The target is the AMMECR1 domain-containing protein from Entamoeba.

Target sequence: MEAFTKEQEKFLIKLVRECGRNEIKGERTGEYKEEAEKLGLDCSCGGCFVTYTLHGDLRGCIGCFSPHGPFYQIVKKYCKYALHDDRFDPMTLSEFEQVDIAVSMLTEPIYVKDPLKAVIPGVHGIIVSKRKLNGTYLPEVCTEENWDVKTFVTHCARYKAGIYGDVLNDPEVKWQTYKSIVAHSK

Starting minibinder sequence: MAERELIGGVLMFGKDGNWYLLFIYRVDGRLRFDLDQVDPDNLTPEHQRALEVTRRQARRSRRARQ

Modelled complex:
């Protein structure tokens, strides 16, 4: 999965709108299991975060990495946590009706032997590690910078992880790929 | 490439036992993210700046309500 389908995106945004509205009102939100399963959104993920912006400014963002359970249930949970982001005053219903919503899914990272063969620009993020050092770039960095894959992964090693030298030929360096998929309310 | 505007930072704990800092940017009206694994007891100036940006956004939000 490289992006949410239009149907998946609509479902996730609806879920957040309904769940958030009900949470502010003190009401229960229904079950979404059948629709989520039909859309393949009962999958596992490597991370999830929900972001609210209001008039272009951050209004709440809470997430987790390596969560357990089906993705749509994680979204239900974290859309509420993002409403209650304690760095901000409590979200009012009037504000919530106006926010832009982003629902982010990170897929589970997989180890790869050769990042130059494994990475597709704009599709894959990269994790590089050596001993205690690690770093990552999300997929869109590669395409926004107009980098080829070699530049993308070697730049990540040097500037995000602080790993120097011939990283592509270093047997202590480990590479992982993942995808970052975002649904937007627009 | 388009200029990106940092609009926030979020310190998050993972079930893997690691801490992360999520950078939140706006690029051409769209959200973009960047991610570092961090030691929350030893944040860099860049990480601290991202968290301060969130505090500024919260102050701005309160003023807009007045």
């Amino acid at each position: 999965m490289e992006a949410f389908t239009k149907e998946q995106e609509k479902f996730l945004i609806k879920l957040v709108r309904e769940c958030g509205r009900n949470e502010i009102k003190g009401e229960r939100t229904g079950e979404y299991k059948e629709e989520a399963e039909k859309l393949g959104l009962d999958c596992s993920c490597g991370g999830c975060f929900v972001t609210y912006t209001l008039h272009g400014d951050l209004r709440g963002c809470i997430g987790c990495f390596s969560p357990h359970g089906p993705f749509y249930q994680i979204v239900k949970k974290y859309c509420k946590y993002a409403l209650h982001d304690d760095r901000f005053d409590p979200m009012t219903l009037s504000e919530f009706e106006q926010v832009d919503i982003a629902v982010s899914m990170l897929t589970e990272p997989i180890y790869v032997k050769d990042p130059l063969k494994a990475v597709i620009p704009g599709v894959h993020g990269i994790i590089v590690s050596k001993r205690k050092l690690n770093g990552t770039y999300l997929p869109e960095v590669c395409t926004e910078e107009n980098w080829d894959v070699k530049t993308f992964v070697t730049h990540c090693a040097r500037y995000k992880a602080g790993i120097y030298g011939d990283v592509l030929n270093d047997p202590e360096v480990k590479w992982q790929t993942y995808k970052s998929i975002v649904a937007h309310s627009k | 490439m388009a200029e990106r505007e940092l609009i926030g930072g979020v310190l998050m704990f993972g079930k893997d036992g690691n801490w992360y800092l999520l950078f939140i940017y706006r690029v051409d009206g769209r959200l973009r993210f960047d991610l570092d694994q961090v030691d929350p007891d030893n944040l860099t100036p860049e990480h601290q700046r991202a968290l301060e940006v969130t505090r500024r956004q919260a102050r701005r939000s309160r003023r807009a309500r007045q």

All structures here are computed, and each effect comes from comparing predicted interfaces, not from measurement.

## Leucine at position 7

The first variant has leucine in place of Ile7, a first-strand residue that only grazes the target's Thr53, Gly56 and Leu58. Predicted target engagement is comparable to that of the starting design, which remains the parent sequence, the best design so far. Leucine grazes the same residues, so the change in branching seems to matter little.

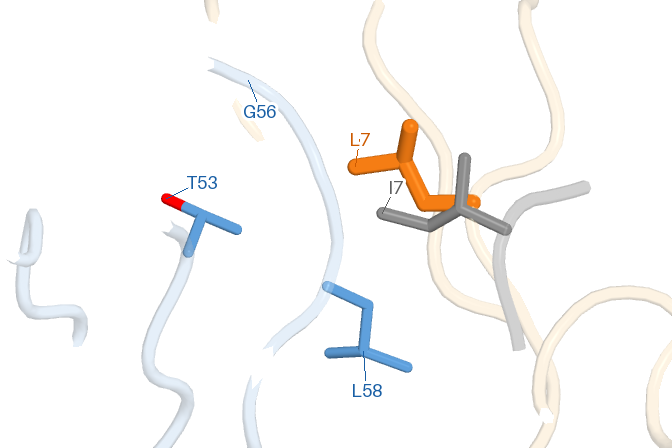
Leucine in place of Ile7 near the target's Thr53, Gly56 and Leu58, with the old side chain gray, the new one orange and the target's residues blue. The close-ups each come from a single predicted structure, whose polar contacts are dashed; some don't hold up in repeat predictions, and the text doesn't count them.

## Histidine at position 62

Histidine in place of Arg62 alters a helix residue that forms a salt bridge with the target's Asp89. This binder is predicted to stick better and becomes the parent sequence. Histidine rests against Asp89 and hydrogen-bonds to it, while the binder's Phe33 gains a backbone hydrogen bond to the target's Glu140. A compact, less flexible partner may suit this loop aspartate.

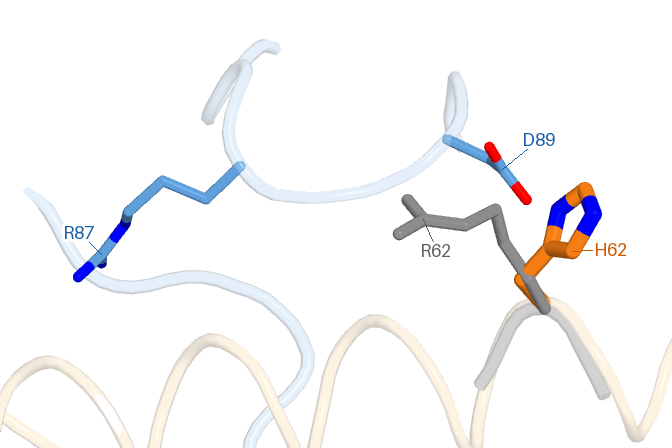
Histidine in place of Arg62, with the target's Arg87 and Asp89.

## Alanine at position 57

Alanine in place of Gln57 shortens a helix side chain that touches the target's Asp57 and hydrogen-bonds to its Leu58 backbone. The edit probably improves binding, according to the prediction, and is carried forward. Alanine meets both residues, and the binder's Thr54 now reaches Leu58, although the binder's Gly9 and Phe33 lose backbone hydrogen bonds. A small, helix-favoring residue may let the helix settle closer.

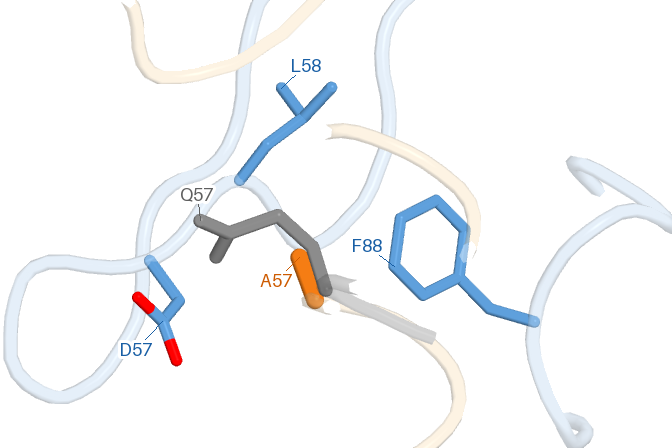
Alanine in place of Gln57, with the target's Asp57, Leu58 and Phe88.

## Isoleucine at position 60

Isoleucine in place of Arg60 changes the helix residue that forms a salt bridge with the target's Asp57. Computed engagement falls, and the parent sequence stands. Isoleucine hardly reaches the aspartate and cannot pair with its charge, which likely explains the loss.

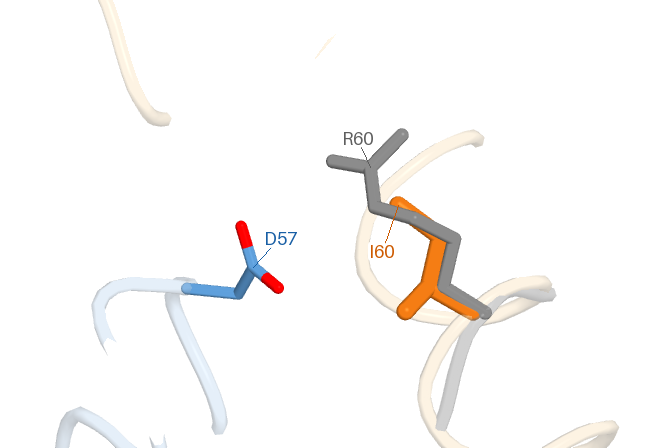
Isoleucine in place of Arg60, with the target's Asp57.

## Serine at position 31

This variant has serine in place of Leu31, which lies on the third strand against the target's Thr51 and Thr53. It is expected to stick about as well as the parent sequence, which is retained. Serine only brushes that surface, but new contacts elsewhere may compensate, including a salt bridge from the binder's Arg4 to the target's Glu144.

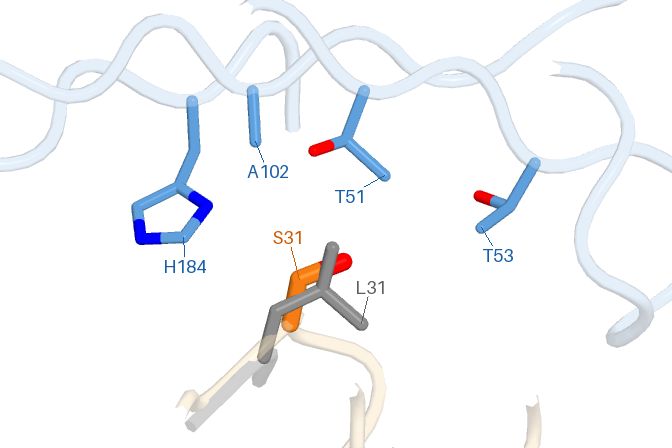
Serine in place of Leu31, with the target's Thr51, Thr53, Ala102 and His184.

## Lysine at position 32

Lysine in place of Arg32 alters a third-strand residue that touches the target's Glu140 and forms a salt bridge with its Glu144. The edit probably makes no difference to predicted binding and is not kept. Lysine still meets Glu140 but loses the bridge, while the binder's Phe33 regains its backbone bond to Glu140. The bridge appears dispensable.

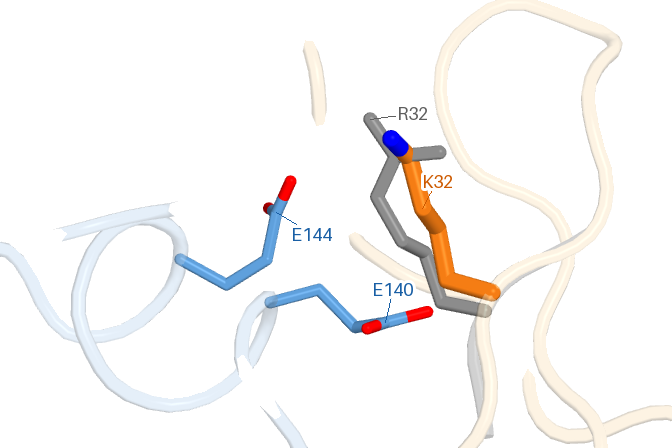
Lysine in place of Arg32, with the target's Glu140 and Glu144.

## Tryptophan at position 58

Tryptophan in place of Ala58 enlarges a helix residue resting against the target's Phe88. Modelled engagement is comparable, leaving the parent sequence unchanged. Tryptophan keeps that contact and hydrogen-bonds to the target's Asp89, but the binder's His62 no longer nestles against Asp89 and its Ser61 loses a hydrogen bond to the target's Arg59. Gains and losses may cancel.

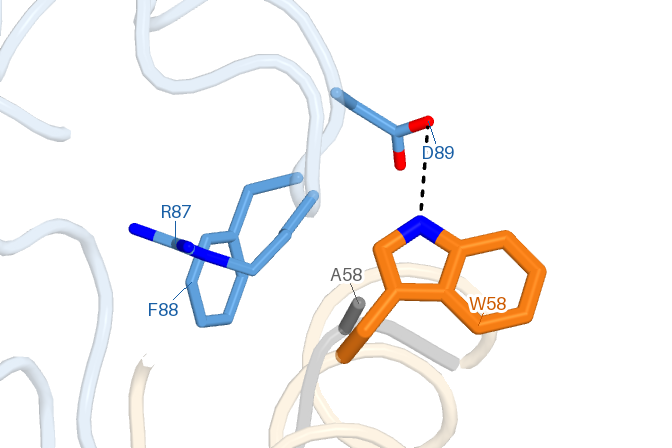
Tryptophan in place of Ala58, with the target's Arg87, Phe88 and Asp89.

## Tyrosine at position 37

Tyrosine in place of Gln37 changes a third-strand residue that hydrogen-bonds to the target's Asn134. The binder bearing it is predicted to hold the target better and becomes the parent sequence. The ring lies along the target's Asn134, Gly135 and Thr136, while the binder's Phe33 meets the target's Phe49 and its Gly9 regains a backbone bond to the target's Arg87. Because glycine leaves a strand's surface open, a flat ring may fit here better than an amide.

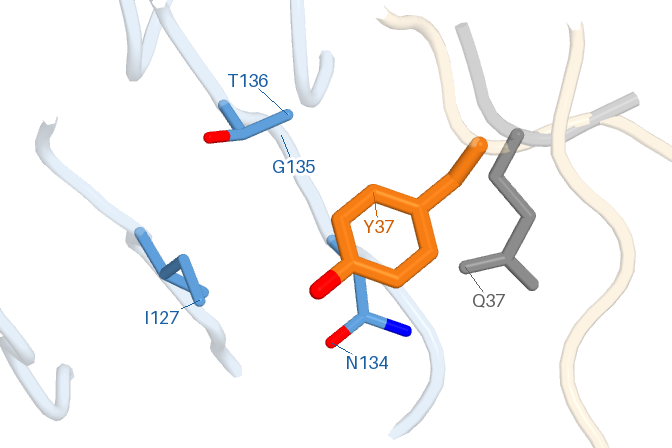
Tyrosine in place of Gln37, with the target's Ile127, Asn134, Gly135 and Thr136.

## Lysine at position 65

Next comes lysine in place of Arg65, a helix residue that touches the target's Asp89, hydrogen-bonds to its Pro90 backbone and pairs with its Glu95, close to its like-charged Arg59. Predicted binding is essentially unchanged, and the edit is dropped. Lysine gives up Asp89 but preserves the rest, so either positive side chain seems adequate.

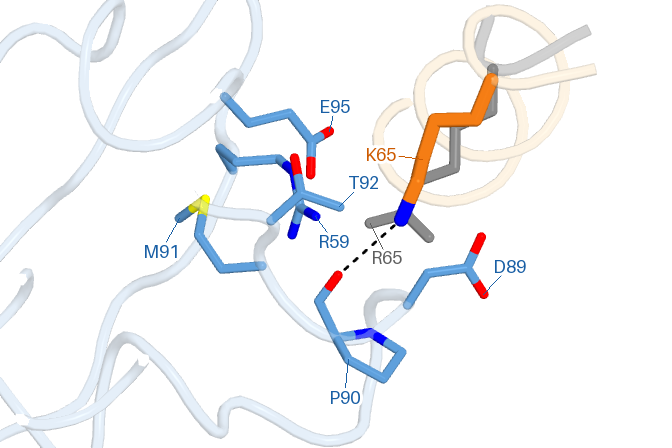
Lysine in place of Arg65, with the target's Arg59, Asp89, Pro90 and Glu95 among the residues drawn.

## Glycine at position 32

Glycine in place of Arg32 removes the side chain that meets the target's Glu140 and Glu144. Computed engagement is comparable, and the parent sequence stays. Glycine scarcely contacts Glu140, and the Phe33 backbone bond returns, as it does with lysine. Both variants suggest that the arginine adds little overall.

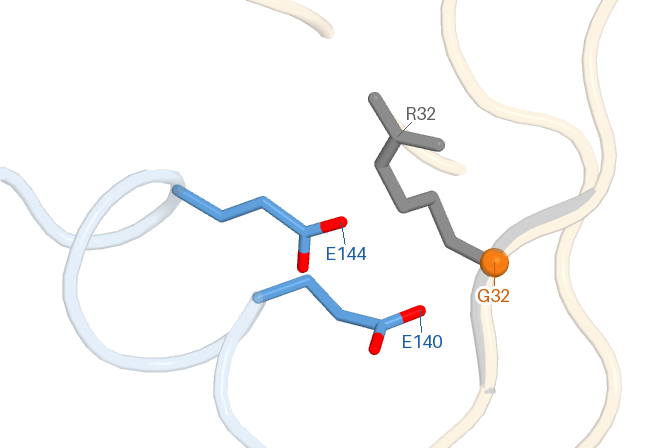
Glycine in place of Arg32, with the target's Glu140 and Glu144.

## Proline at position 57

This variant carries proline in place of Ala57, which rests against the target's Asp57. It is predicted to stick far worse than the parent sequence and is discarded. Proline makes no lasting target contact, and the binder's Ala58 and Val10 lose the target's Phe88 and Arg87, respectively. Lacking a backbone amide hydrogen, proline likely distorts the helix that alanine supports.

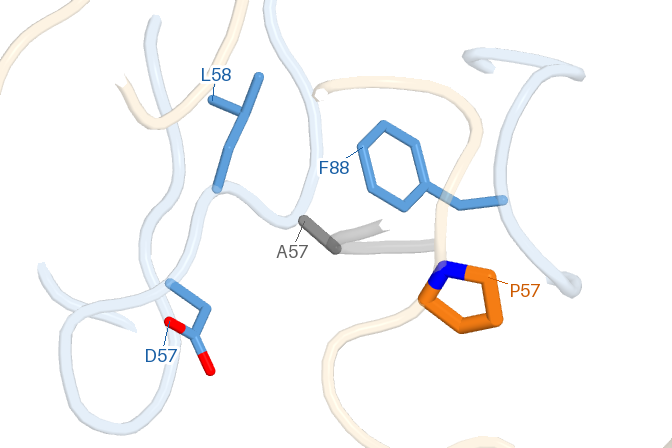
Proline in place of Ala57, with the target's Asp57, Leu58 and Phe88.

## Leucine at position 15

Leucine in place of Lys15 alters a loop residue that bonds backbone to backbone with the target's Phe65, touches its Ser66 and sits near its like-charged Lys77. The edit probably leaves modelled binding unchanged and is not adopted. Leucine removes the charge and adds contacts with the target's Cys64 and His68. The backbone bond survives and may matter more than either side chain.

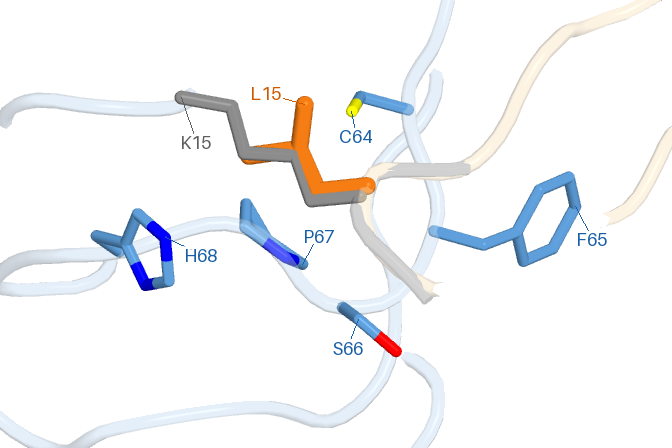
Leucine in place of Lys15, with the target's Cys64, Phe65, Ser66, Pro67 and His68.

## Lysine at position 60

Lysine in place of Arg60 changes the salt-bridge partner of the target's Asp57. Predicted engagement is comparable to that of the parent sequence, which stands. Lysine keeps the bridge. Set beside the isoleucine variant, this suggests that positive charge is what the position needs.

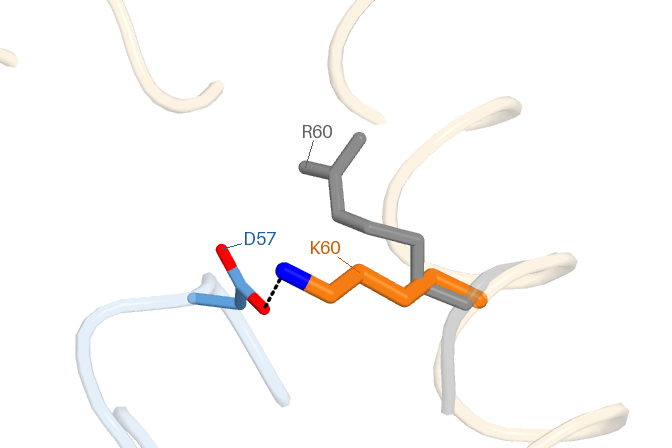
Lysine in place of Arg60, with the target's Asp57.

## Methionine at position 7

Methionine in place of Ile7 revisits the residue that skims the target's Thr53, Gly56 and Leu58. This binder is expected to stick about as well as the parent sequence and does not replace it. Methionine reaches the target's Asp57, but a nonpolar side chain likely gains little from a charged neighbor.

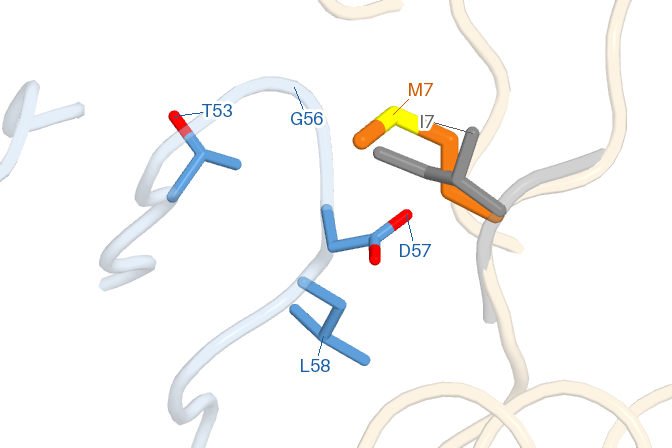
Methionine in place of Ile7, with the target's Thr53, Gly56, Asp57 and Leu58.

## Methionine at position 26

Methionine in place of Arg26 changes a second-strand residue that lies against the target's Gly56 and hydrogen-bonds to its backbone. The edit probably has no effect on predicted binding and is set aside. Methionine keeps the contact without the hydrogen bond, suggesting that a long side chain covering this loop is enough.

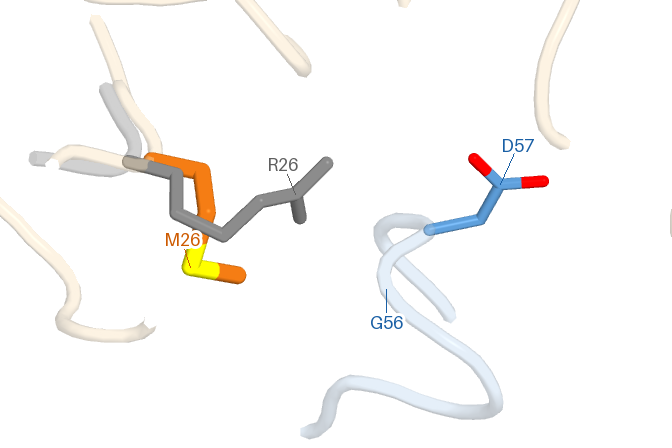
Methionine in place of Arg26, with the target's Gly56 and Asp57.

## Leucine at position 54

Leucine in place of Thr54 enlarges a helix residue that sits among the target's Leu58, Arg87 and Phe88. Computed engagement drops sharply, and the parent sequence is retained. Leucine loses Phe88, and the binder's Val10 loses Arg87. The space may be too tight for the longer side chain.

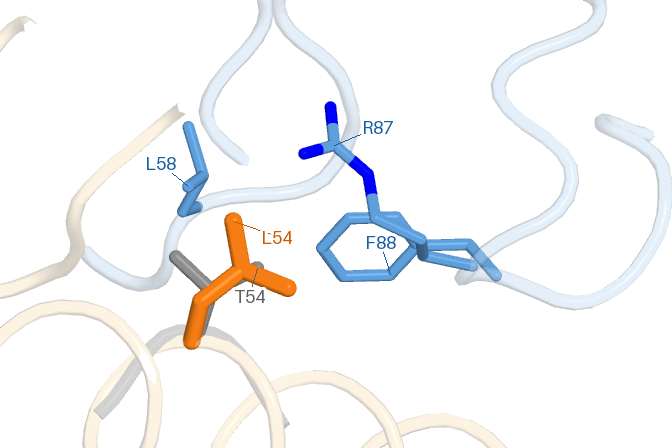
Leucine in place of Thr54, with the target's Leu58, Arg87 and Phe88.

## Phenylalanine at position 37

Phenylalanine in place of Tyr37 removes the hydroxyl from the ring covering the target's Asn134, Gly135 and Thr136. The binder is predicted to stick equally well, so tyrosine stays. Phenylalanine covers the same stretch and also touches the target's Ile127, implying that the ring supplies the advantage over glutamine.

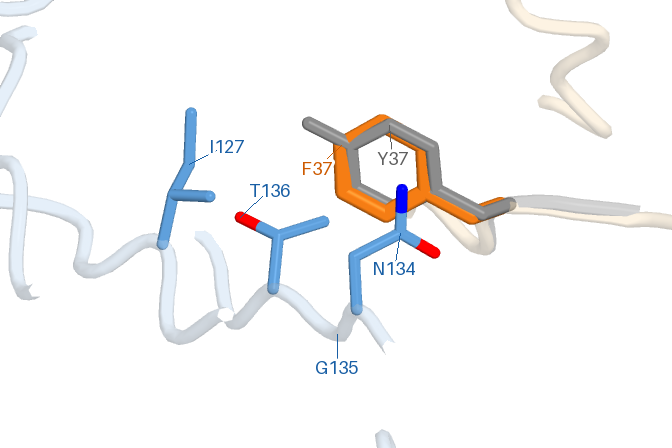
Phenylalanine in place of Tyr37, with the target's Ile127, Asn134, Gly135 and Thr136.

## Tryptophan at position 9

Tryptophan in place of Gly9 adds bulk to the first strand, where the backbone hydrogen-bonds to the target's Arg87. The prediction is that this greatly impairs binding, and the edit is rejected. The hydrogen bond persists, but the binder's Val10 loses Arg87 and its Met12 loses the target's Ile62. The large ring probably displaces the strand.

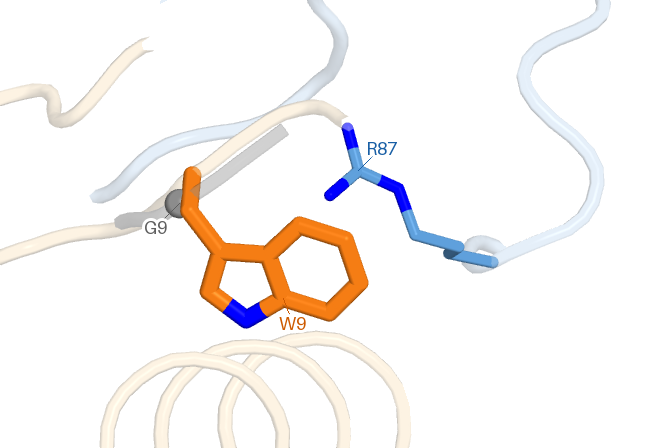
Tryptophan in place of Gly9, with the target's Arg87.

## What the target favors

The best design carries histidine in place of Arg62, alanine in place of Gln57 and tyrosine in place of Gln37. Its interface is modelled with confidence, and its predicted binding is far better than that of the starting design.

Final sequence: MAERELIGGVLMFGKDGNWYLLFIYRVDGRLRFDLDYVDPDNLTPEHQRALEVTRRAARRSHRARQ

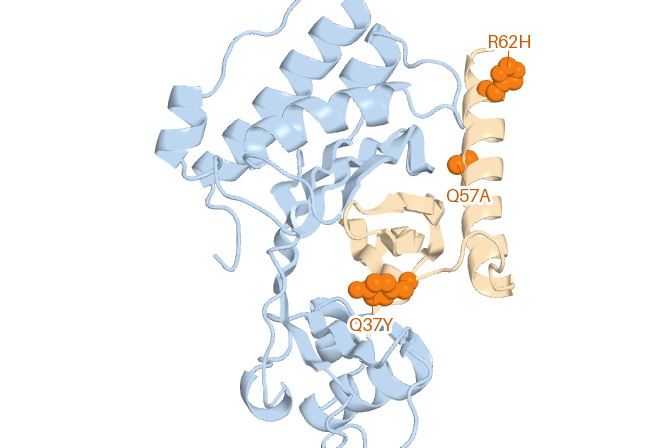
The final complex, with the target pale blue, the binder pale orange and the side chains that differ from the start as orange spheres.

In the models, the binder's Val10, Met12, Tyr20, Leu22, Ile24, Phe33 and Leu35 cover a largely nonpolar target surface that includes Phe49, Leu58, Cys61, Ile62 and Phe65, while its Asp34 and Asp36 pair with the target's Lys160. None of these binder residues is edited here, so their importance is inferred from contacts alone.

The predictions favor an aromatic ring at binder position 37, over the target's Asn134 to Thr136. Along the binder's helix, they favor threonine at 54 and alanine at 57, a positive charge at 60 for the target's Asp57, and histidine at 62 for its Asp89. Either arginine or lysine serves at 65, and positions 7, 15, 26, 31, 32 and 58 tolerate the edits tried.

The predictions disfavor losing the charge at 60 and, more strongly, proline at 57, leucine at 54 and tryptophan at 9. Each of those three pulls the binder's Val10 away from the target's Arg87, which suggests that a close fit around this target loop is worth preserving.